A tyrosine sits on one of the target's helices, its broad ring and hydroxyl group offering a binder both a surface to lean on and a hydrogen bond. The target is a DinB superfamily protein from Bacteroidota, possibly just one domain of it, and the binder is a 94-residue miniprotein. All structures and binding outcomes here are computed, with nothing measured in the lab.

The target: MLSSILASFYERDIRKLIEEINLFKNEENLWKTHGSLKNSSGNLALHIIGGTNYLFGTVLAQTGYVRDRDQEFIRKGVPRKDLVTQLEELIPIINKTVKDLTPDQLEADYPLVFDGAKRSKSYLFVQLLTHLNYHLGQVNYLRRVLE

The starting binder: SNDEDAEIFQELFPRLDPEDQEIIKELLKNEESDEILALILMIIIFRLAAQGKMSEKEAKEMLKMLKEEDPDLAEFAKFENAEDFQEFMDENPF

In silico complex, binder last:
């Protein structure tokens, strides 16, 4: 089922991000930028945490999470353990909201409008997976150049 | 969407780890639109970059080539209006 494949892909890539964060030898390097990359690895982790909590948790699972997107890019010095815990907490949210969707549910519109148009859940979930992989690549690069 | 997308896929797919190849095969077995196929190709590019198997510069060049070979890719969330993928993703509310 496409829904279970998408959920599995999300879980694997979230766990890869956790692994990348744990591979930083100097925790302070989580909060440094490099070259043209505007955001640190810690901020990219906060951004994934906030976006996933909002788009899956708040919108689809009604968790009550209140997102402050600006703080995802401003906040510094969040302990590594807290980043890892918050990333791990995303996995049950993804499984609850994605894994067991029927084909009809997956092709139904996502509740929010983006740039004046509604998109199917399948479209948006693949787009969000692309977004996660983009930032995962940035985190891997930052780790290799800062350490 | 076809012959060009198939050529891009044939170039990139062998570079993935076996575990990623299996997931991508299952995703493509259930793929139902050209828009989702274009996103799958972007997933492959960013996955290779995340694994150190493709530099950021190479990834940008591949995305440019994909955009030229698949105009439908340029229709996603103002992808056509972005100069690189970072700007494209920053313009979306994710």
């Amino acid at each position: 089922m496409l829904s279970s494949i998408l959920a599995s892909f999300y879980e694997r890539d979230i766990r890869k991000l956790i692994e990348e964060i744990n591979l930083f030898k100097n925790e302070e390097n989580l909060w440094k930028t490099h070259g043209s990359l505007k955001n640190s690895s810690g901020n990219l982790a906060l951004h994934i945490i906030g976006g996933t909590n909002y788009l899956f948790g708040t919108v689809l699972a009604q968790t009550g999470y209140v997102r402050d997107r600006d703080q995802e890019f401003i906040r510094k010095g969040v302990p590594r353990k807290d980043l890892v815990t918050q990333l791990e907490e995303l996995i049950p949210i993804i499984n609850k909201t994605v894994k067991d969707l029927t084909p009809d549910q997956l092709e139904a519109d996502y509740p929010l409008v983006f740039d004046g148009a509604k998109r199917s859940k399948s479209y948006l979930f693949v787009q969000l997976l692309t977004h996660l992989n983009y930032h995962l690549g940035q985190v891997n690069y930052l780790r290799r150049v800062l350490e | 969407s076809n012959d060009e997308d198939a050529e891009i896929f044939q170039e990139l797919f062998p570079r993935l780890d076996p575990e990623d190849q299996e997931i991508i095969k299952e995703l493509l077995k259930n793929e139902e639109s050209d828009e989702i196929l274009a996103l799958i190709l972007m997933i492959i590019i960013f996955r290779l970059a995340a694994q150190g198997k493709m530099s950021e510069k190479e990834a940008k060049e591949m995305l440019k080539m994909l955009k030229e070979e698949d105009p439908d890719l340029a229709e996603f969330a103002k992808f056509e209006n972005a100069e690189d993928f970072q700007e494209f993703m920053d313009e979306n509310p994710f």

That tyrosine is the target's Y134. Each trial edits the best binder so far, the parent, and is compared with it. The starting binder cannot be placed reliably on the target, so its residues have no known contacts.

Trial 1 makes L39A in the binder's third helix and F94I at its tail. Introducing the pair is predicted to lower binding. Both edits shrink a hydrophobic side chain, but the placement stays uncertain and no contacts explain the result.

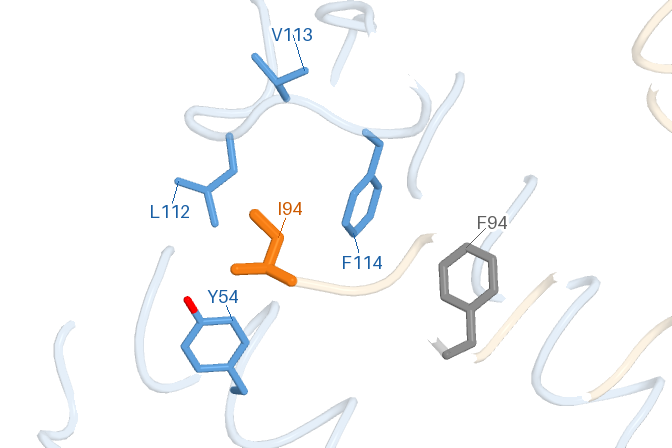
F94I near target Y54, L112, V113 and F114, with the old side chain gray, the new one orange and target residues blue. Each close-up shows one of several predicted models, with close polar atoms joined by dashes; only those that persist from model to model count as bonds in the text.

Trial 2 pairs E35Y, an acid turned aromatic in the third helix, with F94V. Introducing these into the binder lowers its predicted affinity. Again there is no dependable pose to interpret.

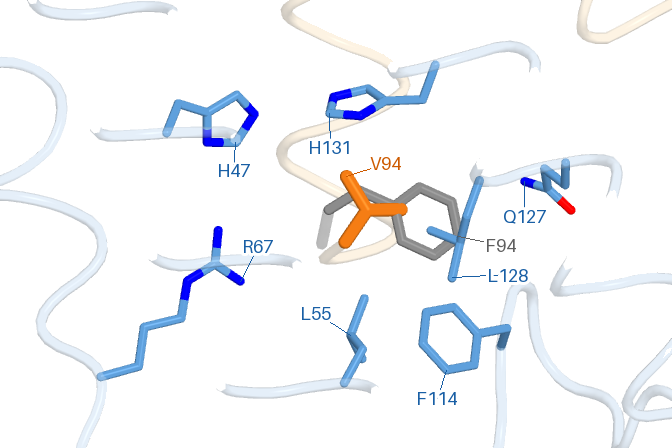
F94V near target L55, R67, F114 and L128.

Trial 3 swaps two phenylalanines for polar residues, with F46D in the third helix and F94Q. The binder's modelled affinity falls. Giving up rings may cost hydrophobic surface, though the binding mode is too uncertain to show it.

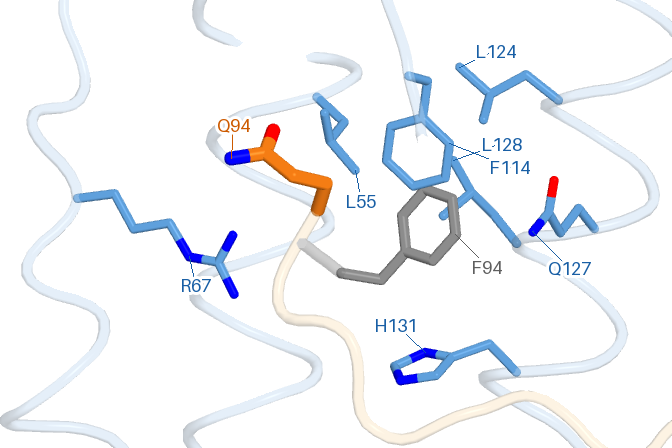
F94Q near target L55, R67, L124 and L128.

Trial 4 removes a charge from the second helix with E26M and adds a hydroxyl to the sixth with F88Y. This is likely a setback, and the complex remains unresolved.

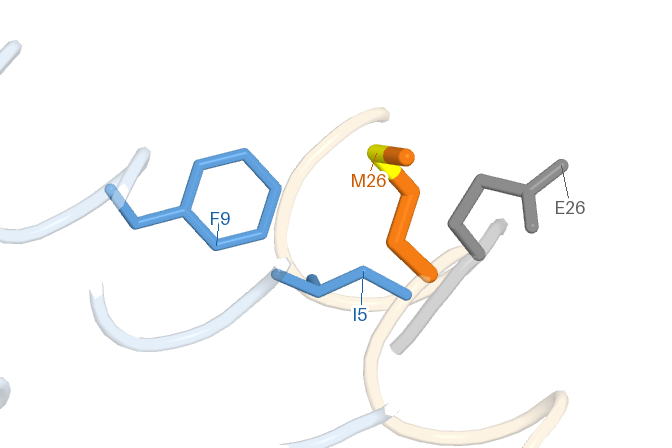
E26M near target I5 and F9.

Trial 5 tries F46S along with F76I in the fifth helix, each removing a ring. Introducing them is expected to lower binding. With no settled pose, the cause is unknown, and the starting binder is still the parent.

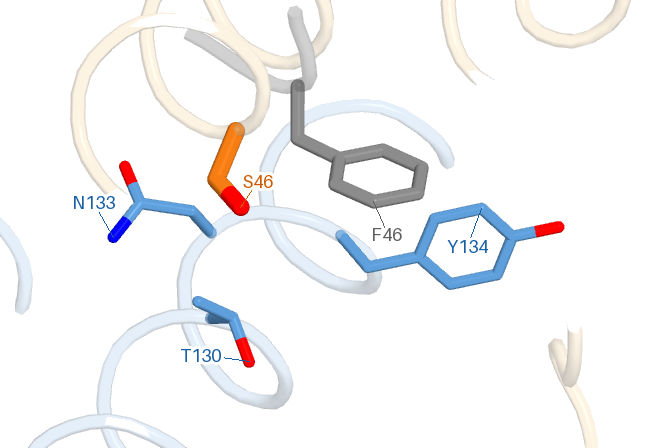
F46S near target T130, N133 and Y134.

Trial 6 edits the second helix, shortening an acid with E19D and adding a ring with I23F. Introducing these into the binder raises its predicted affinity sharply, and a credible pose appears. F23 lies against the target's S8, F9 and R12. D19 forms a salt bridge with target K16 and a backbone hydrogen bond to R12, though it also sits near the target's acidic E19. A ring beside F9 and an acid among basic residues plausibly anchor this helix together, but their shares cannot be separated. This design becomes the parent.

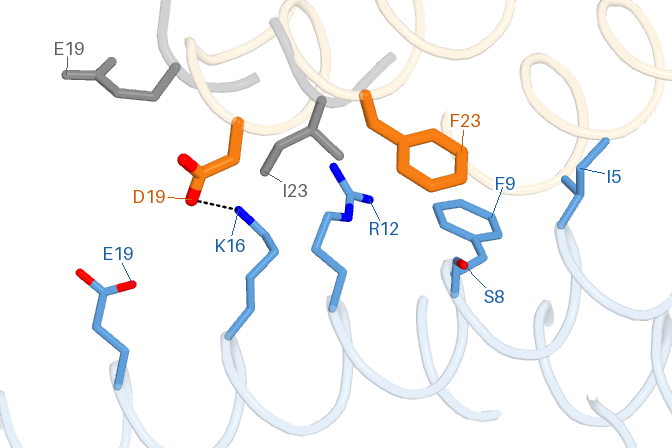
I23F and E19D with target S8, F9, R12, K16 and E19.

Trial 7 enlarges that ring with F23W and reverses a charge in the third helix with R47D. Where F23 covers the F9 patch, R47 hydrogen-bonds to target N133 and rests against N133 and L136, despite the like charges of R12 and K16 nearby. Modelled affinity falls steeply. W23 keeps the same neighbours. D47 bridges to R12, but faces the target's acidic D13 and no longer touches N133 or L136, while binder D19 loses its bonds. Arginine's reach may matter more than its awkward electrostatics.

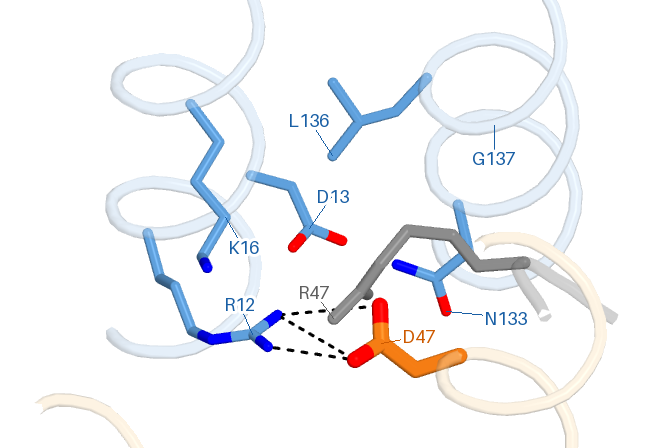
R47D with target R12, D13, K16, N133 and L136.

Trial 8 makes D20A and F46V. In the parent, D20 on the second helix forms a salt bridge with target R12, and F46 touches target T130. The pair is likely a major setback. A20 only grazes R12, while V46 still meets T130 and adds Y134. The missing bridge is the more visible loss, although the smaller side chain at 46 could contribute.

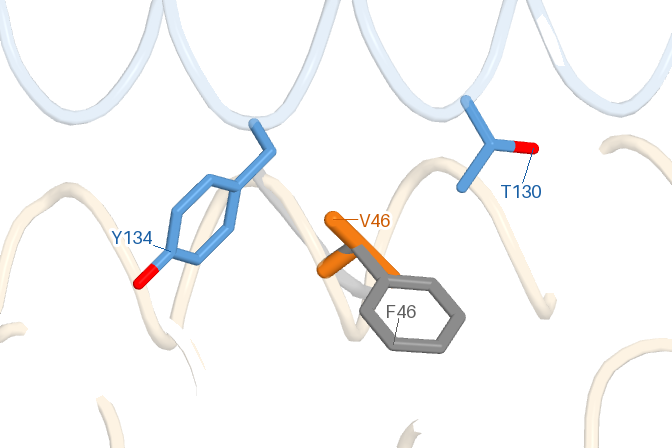
F46V with target T130 and Y134.

Trial 9 combines Q51H and D90Q. Q51, in the third helix, sits against the target's G137 and N140 and makes a backbone hydrogen bond to R144. D90, in the sixth, just brushes target K38 and R69. Introducing these edits is predicted to lower binding greatly, and the pose becomes unreliable. Q51 has more contact to lose, which makes it the stronger suspect.

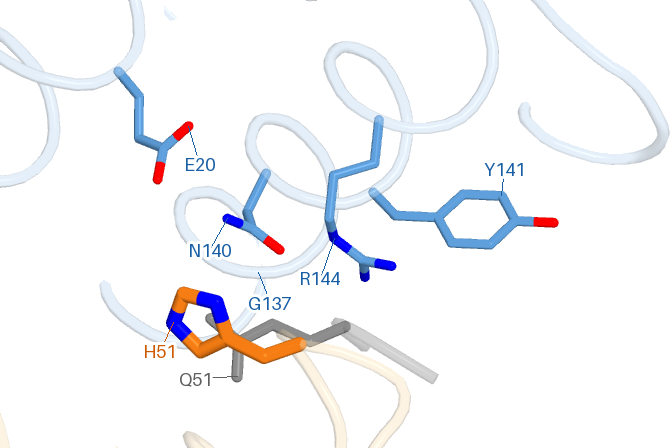
Q51H laid onto the parent's pose, with target G137, N140 and R144.

Trial 10 puts Q51Y at that same spot and adds D17Q, neutralizing a loop residue that bridges to target K16. Introducing them into the binder lowers its computed affinity by a wide margin. Q17 finds no lasting partner, and Y51 merely skims K16 and L136. Binder D20 picks up a bridge to K16, but a ring seems a poor substitute for the slim glutamine.

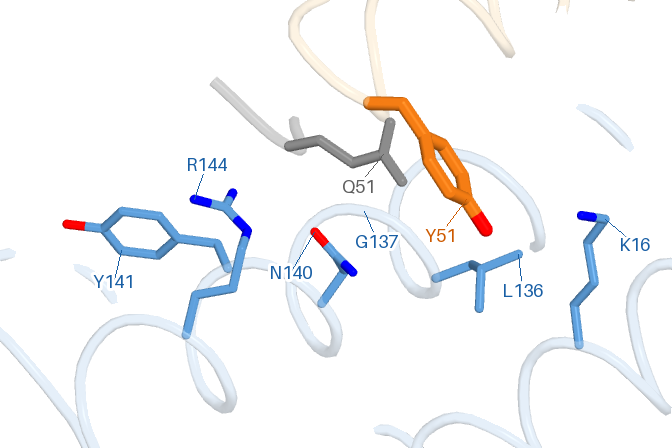
Q51Y with target K16, L136, G137, N140 and R144.

Trial 11 makes R47A and A50Q on the third helix. R47 reaches target N133 and L136, and A50 nestles against Y134 and G137. Predicted affinity falls a long way, and the binder can no longer be placed with confidence. Cutting back a long contact residue and crowding a close approach could each be responsible.

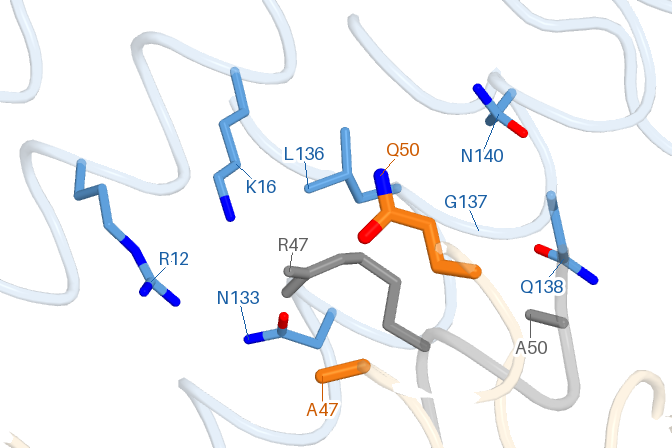
R47A and A50Q with target N133, L136, G137 and Q138.

Trial 12 brings D19V and D90G. D19 bonds to target R12 and K16, whereas D90 is at the fringe of the interface. This is likely a severe setback, with no trustworthy pose left. Valine cannot form a salt bridge and glycine tends to loosen a helix, so either edit might be at fault.

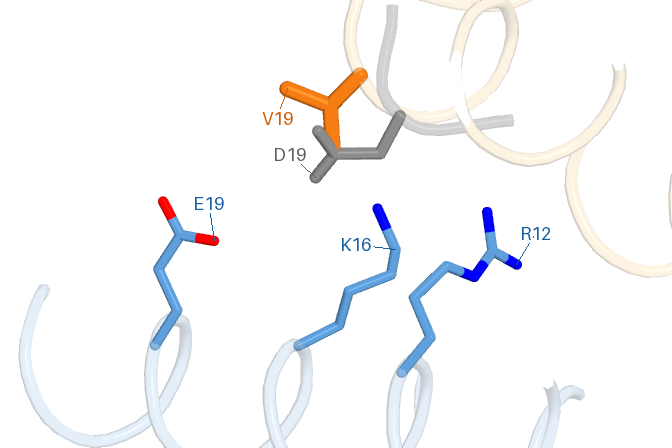
D19V laid onto the parent's pose, with target R12, K16 and E19.

Trial 13 installs two rings, D20Y and Q51F, in place of the acid paired with target R12 and the glutamine beside G137 and N140. Introducing them is expected to lower binding substantially. The binder shifts: Y20 meets target F9 and hydrogen-bonds to D13, F51 touches L136, and binder A50 leaves G137. The new contacts apparently fail to replace the old arrangement.

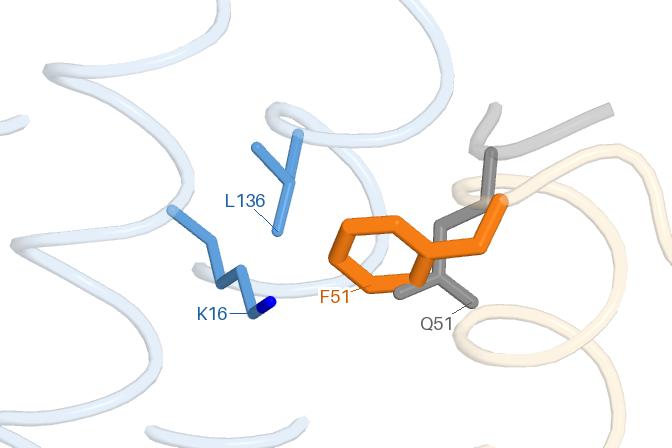
Q51F with target K16 and L136.

Trial 14 tries R47L with E75N. R47 holds target N133 and L136, and E75 on the fifth helix leans on target Y123. Introducing these into the binder lowers its modelled affinity heavily. L47 still touches N133 but cannot hydrogen-bond through its side chain, and N75 has no stable contact. The pose moves, and binder D17 and D19 lose their bridges to K16. Removing the repulsion at 47 seems not to cover these losses.

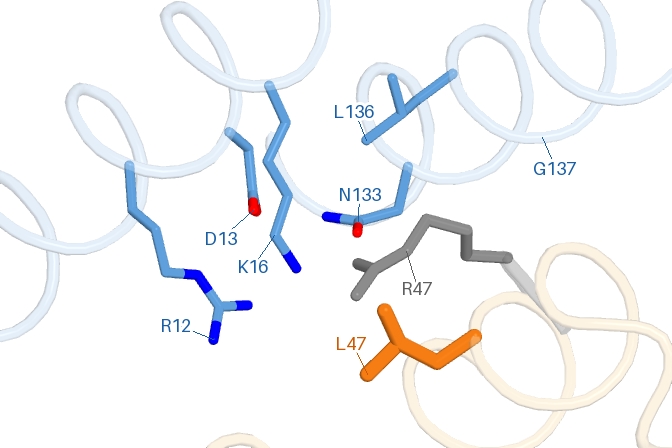
R47L with target R12, D13, N133 and L136.

Trial 15 makes L39F and K78W. L39 touches target V126, and the loop residue K78 sits near the like charge of target R119. Predicted affinity holds about steady. F39 adds the target's L2 and L6, and W78 spreads over Y123, V126, Q127 and T130. The contacts do not explain why this extra coverage brings no gain, and the parent is unchanged.

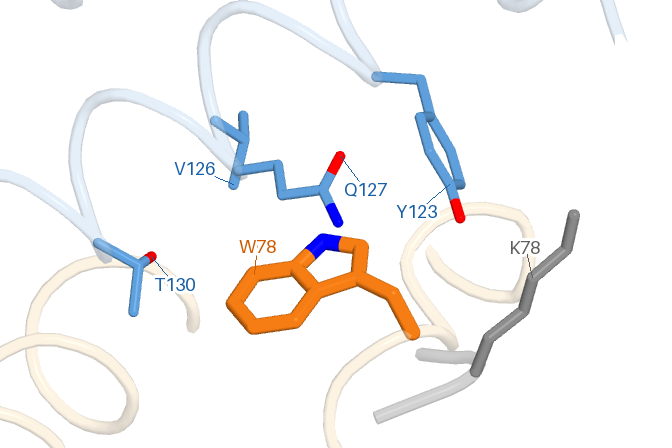
K78W with target Y123, V126, Q127 and T130.

Trial 16 pairs A50G with A77I. A50 lies against target Y134 and G137, while A77 is in a loop with no regular target contact. The pair is likely an improvement. G50 forms a backbone-to-backbone hydrogen bond with target Q138, and I77 stays clear of the target. Binder I24 and L27 now reach F9, although I40 leaves it and D17 loses its bridge to K16. Dropping the methyl group probably lets the helices draw closer, but an indirect effect of I77 is possible. Both edits carry forward in the new parent.

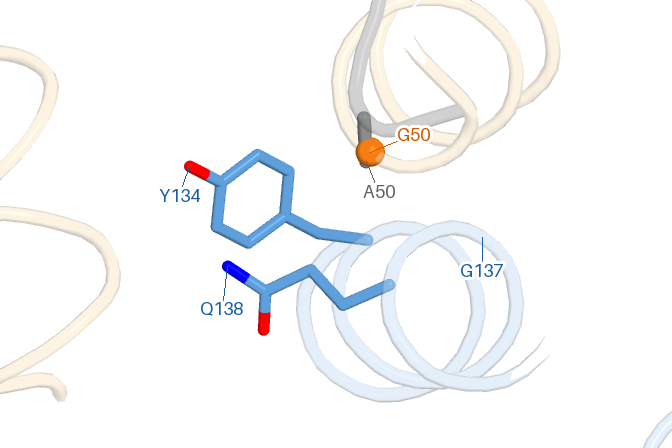
A50G with target Y134, G137 and Q138.

Trial 17 revisits R47L, this time with F76I. In this parent, R47 forms a salt bridge with target D13 as well as holding N133 and L136, and F76 rests on target Y123 and V126. Introducing the edits is predicted to lower binding drastically. The pose slides, taking L47 to target F9, L129 and N133, and I76 to L2. As in trial 14, the result suggests that hydrophobic contact is no replacement for arginine's polar bonds, though the lost ring may also count.

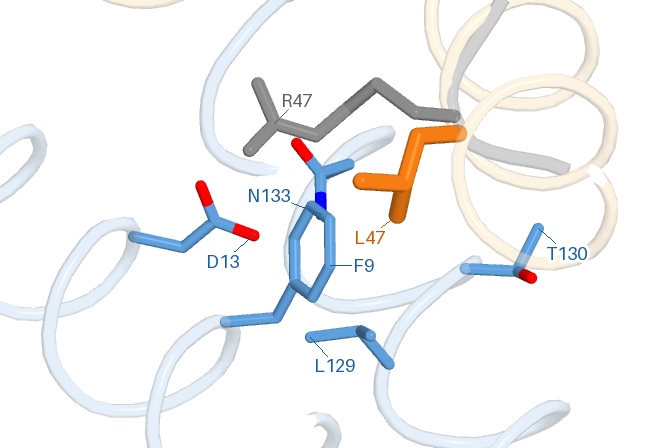
R47L with target F9, D13, L129, T130 and N133.

Trial 18 makes D19W and F85Y. D19 now bridges to both R12 and K16 on the target, and F85 in the sixth helix sits against Y134. Introducing them into the binder lowers its expected affinity. Y85 keeps Y134 and gains a hydrogen bond to the backbone of target H131, but W19 only brushes R12 and K16. The lost salt bridges probably outweigh the new bond.

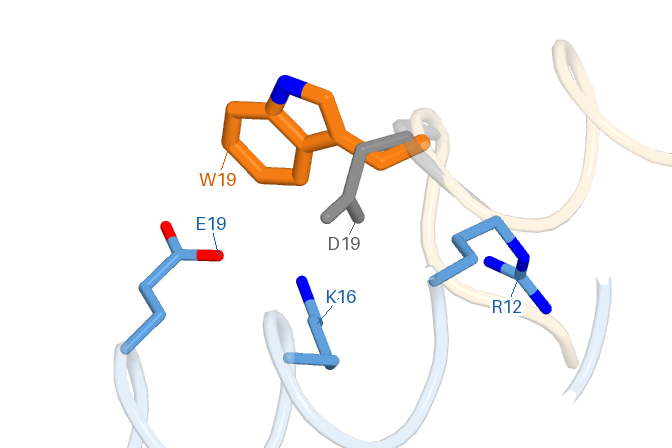
D19W with target R12, K16 and E19.

The best design overall comes from trial 16. It carries E19D, I23F, A50G and A77I, has a confidently modelled interface, and is predicted to bind far better than the start.

Its sequence: SNDEDAEIFQELFPRLDPDDQEFIKELLKNEESDEILALILMIIIFRLAGQGKMSEKEAKEMLKMLKEEDPDLAEFIKFENAEDFQEFMDENPF

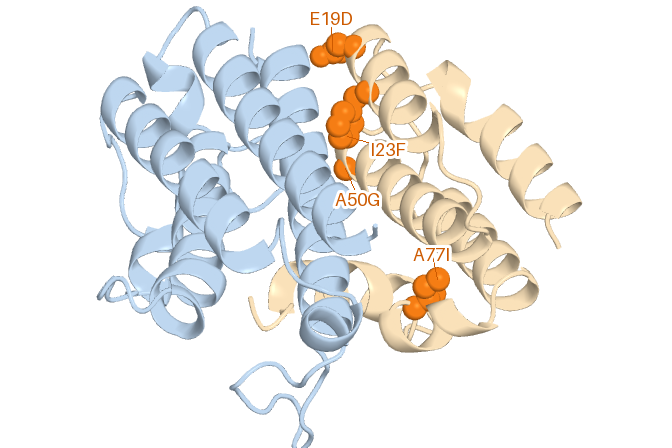
The final complex, with the target pale blue, the binder pale orange and side chains that differ from the start as orange spheres.

So what does this target want? Since edits came in pairs, each preference is an inference. Around the target's F9, the predictions favor a phenylalanine at binder position 23, supported by hydrophobic I24, L27 and I43. Beside the target's R12 and K16, they favor aspartates at 19 and 20.

Along the binder's third helix, they favor a long, polar arginine at 47 to reach target D13 and N133, a glycine at 50 where the backbones meet, and a slender glutamine at 51. The target's Y134 is surrounded by binder F46, A49, F85 and M89, with hydrogen bonds from E56 and Q86. Farther along, binder F76 covers target Y123 and V126, and F94 tucks against L55, L124 and L128.

The predictions argue against neutralizing 19 or 20, shortening 47, enlarging 50 or putting a ring at 51. Extra aromatic bulk at 39 and 78 is tolerated together, but adds contact without any predicted gain in affinity.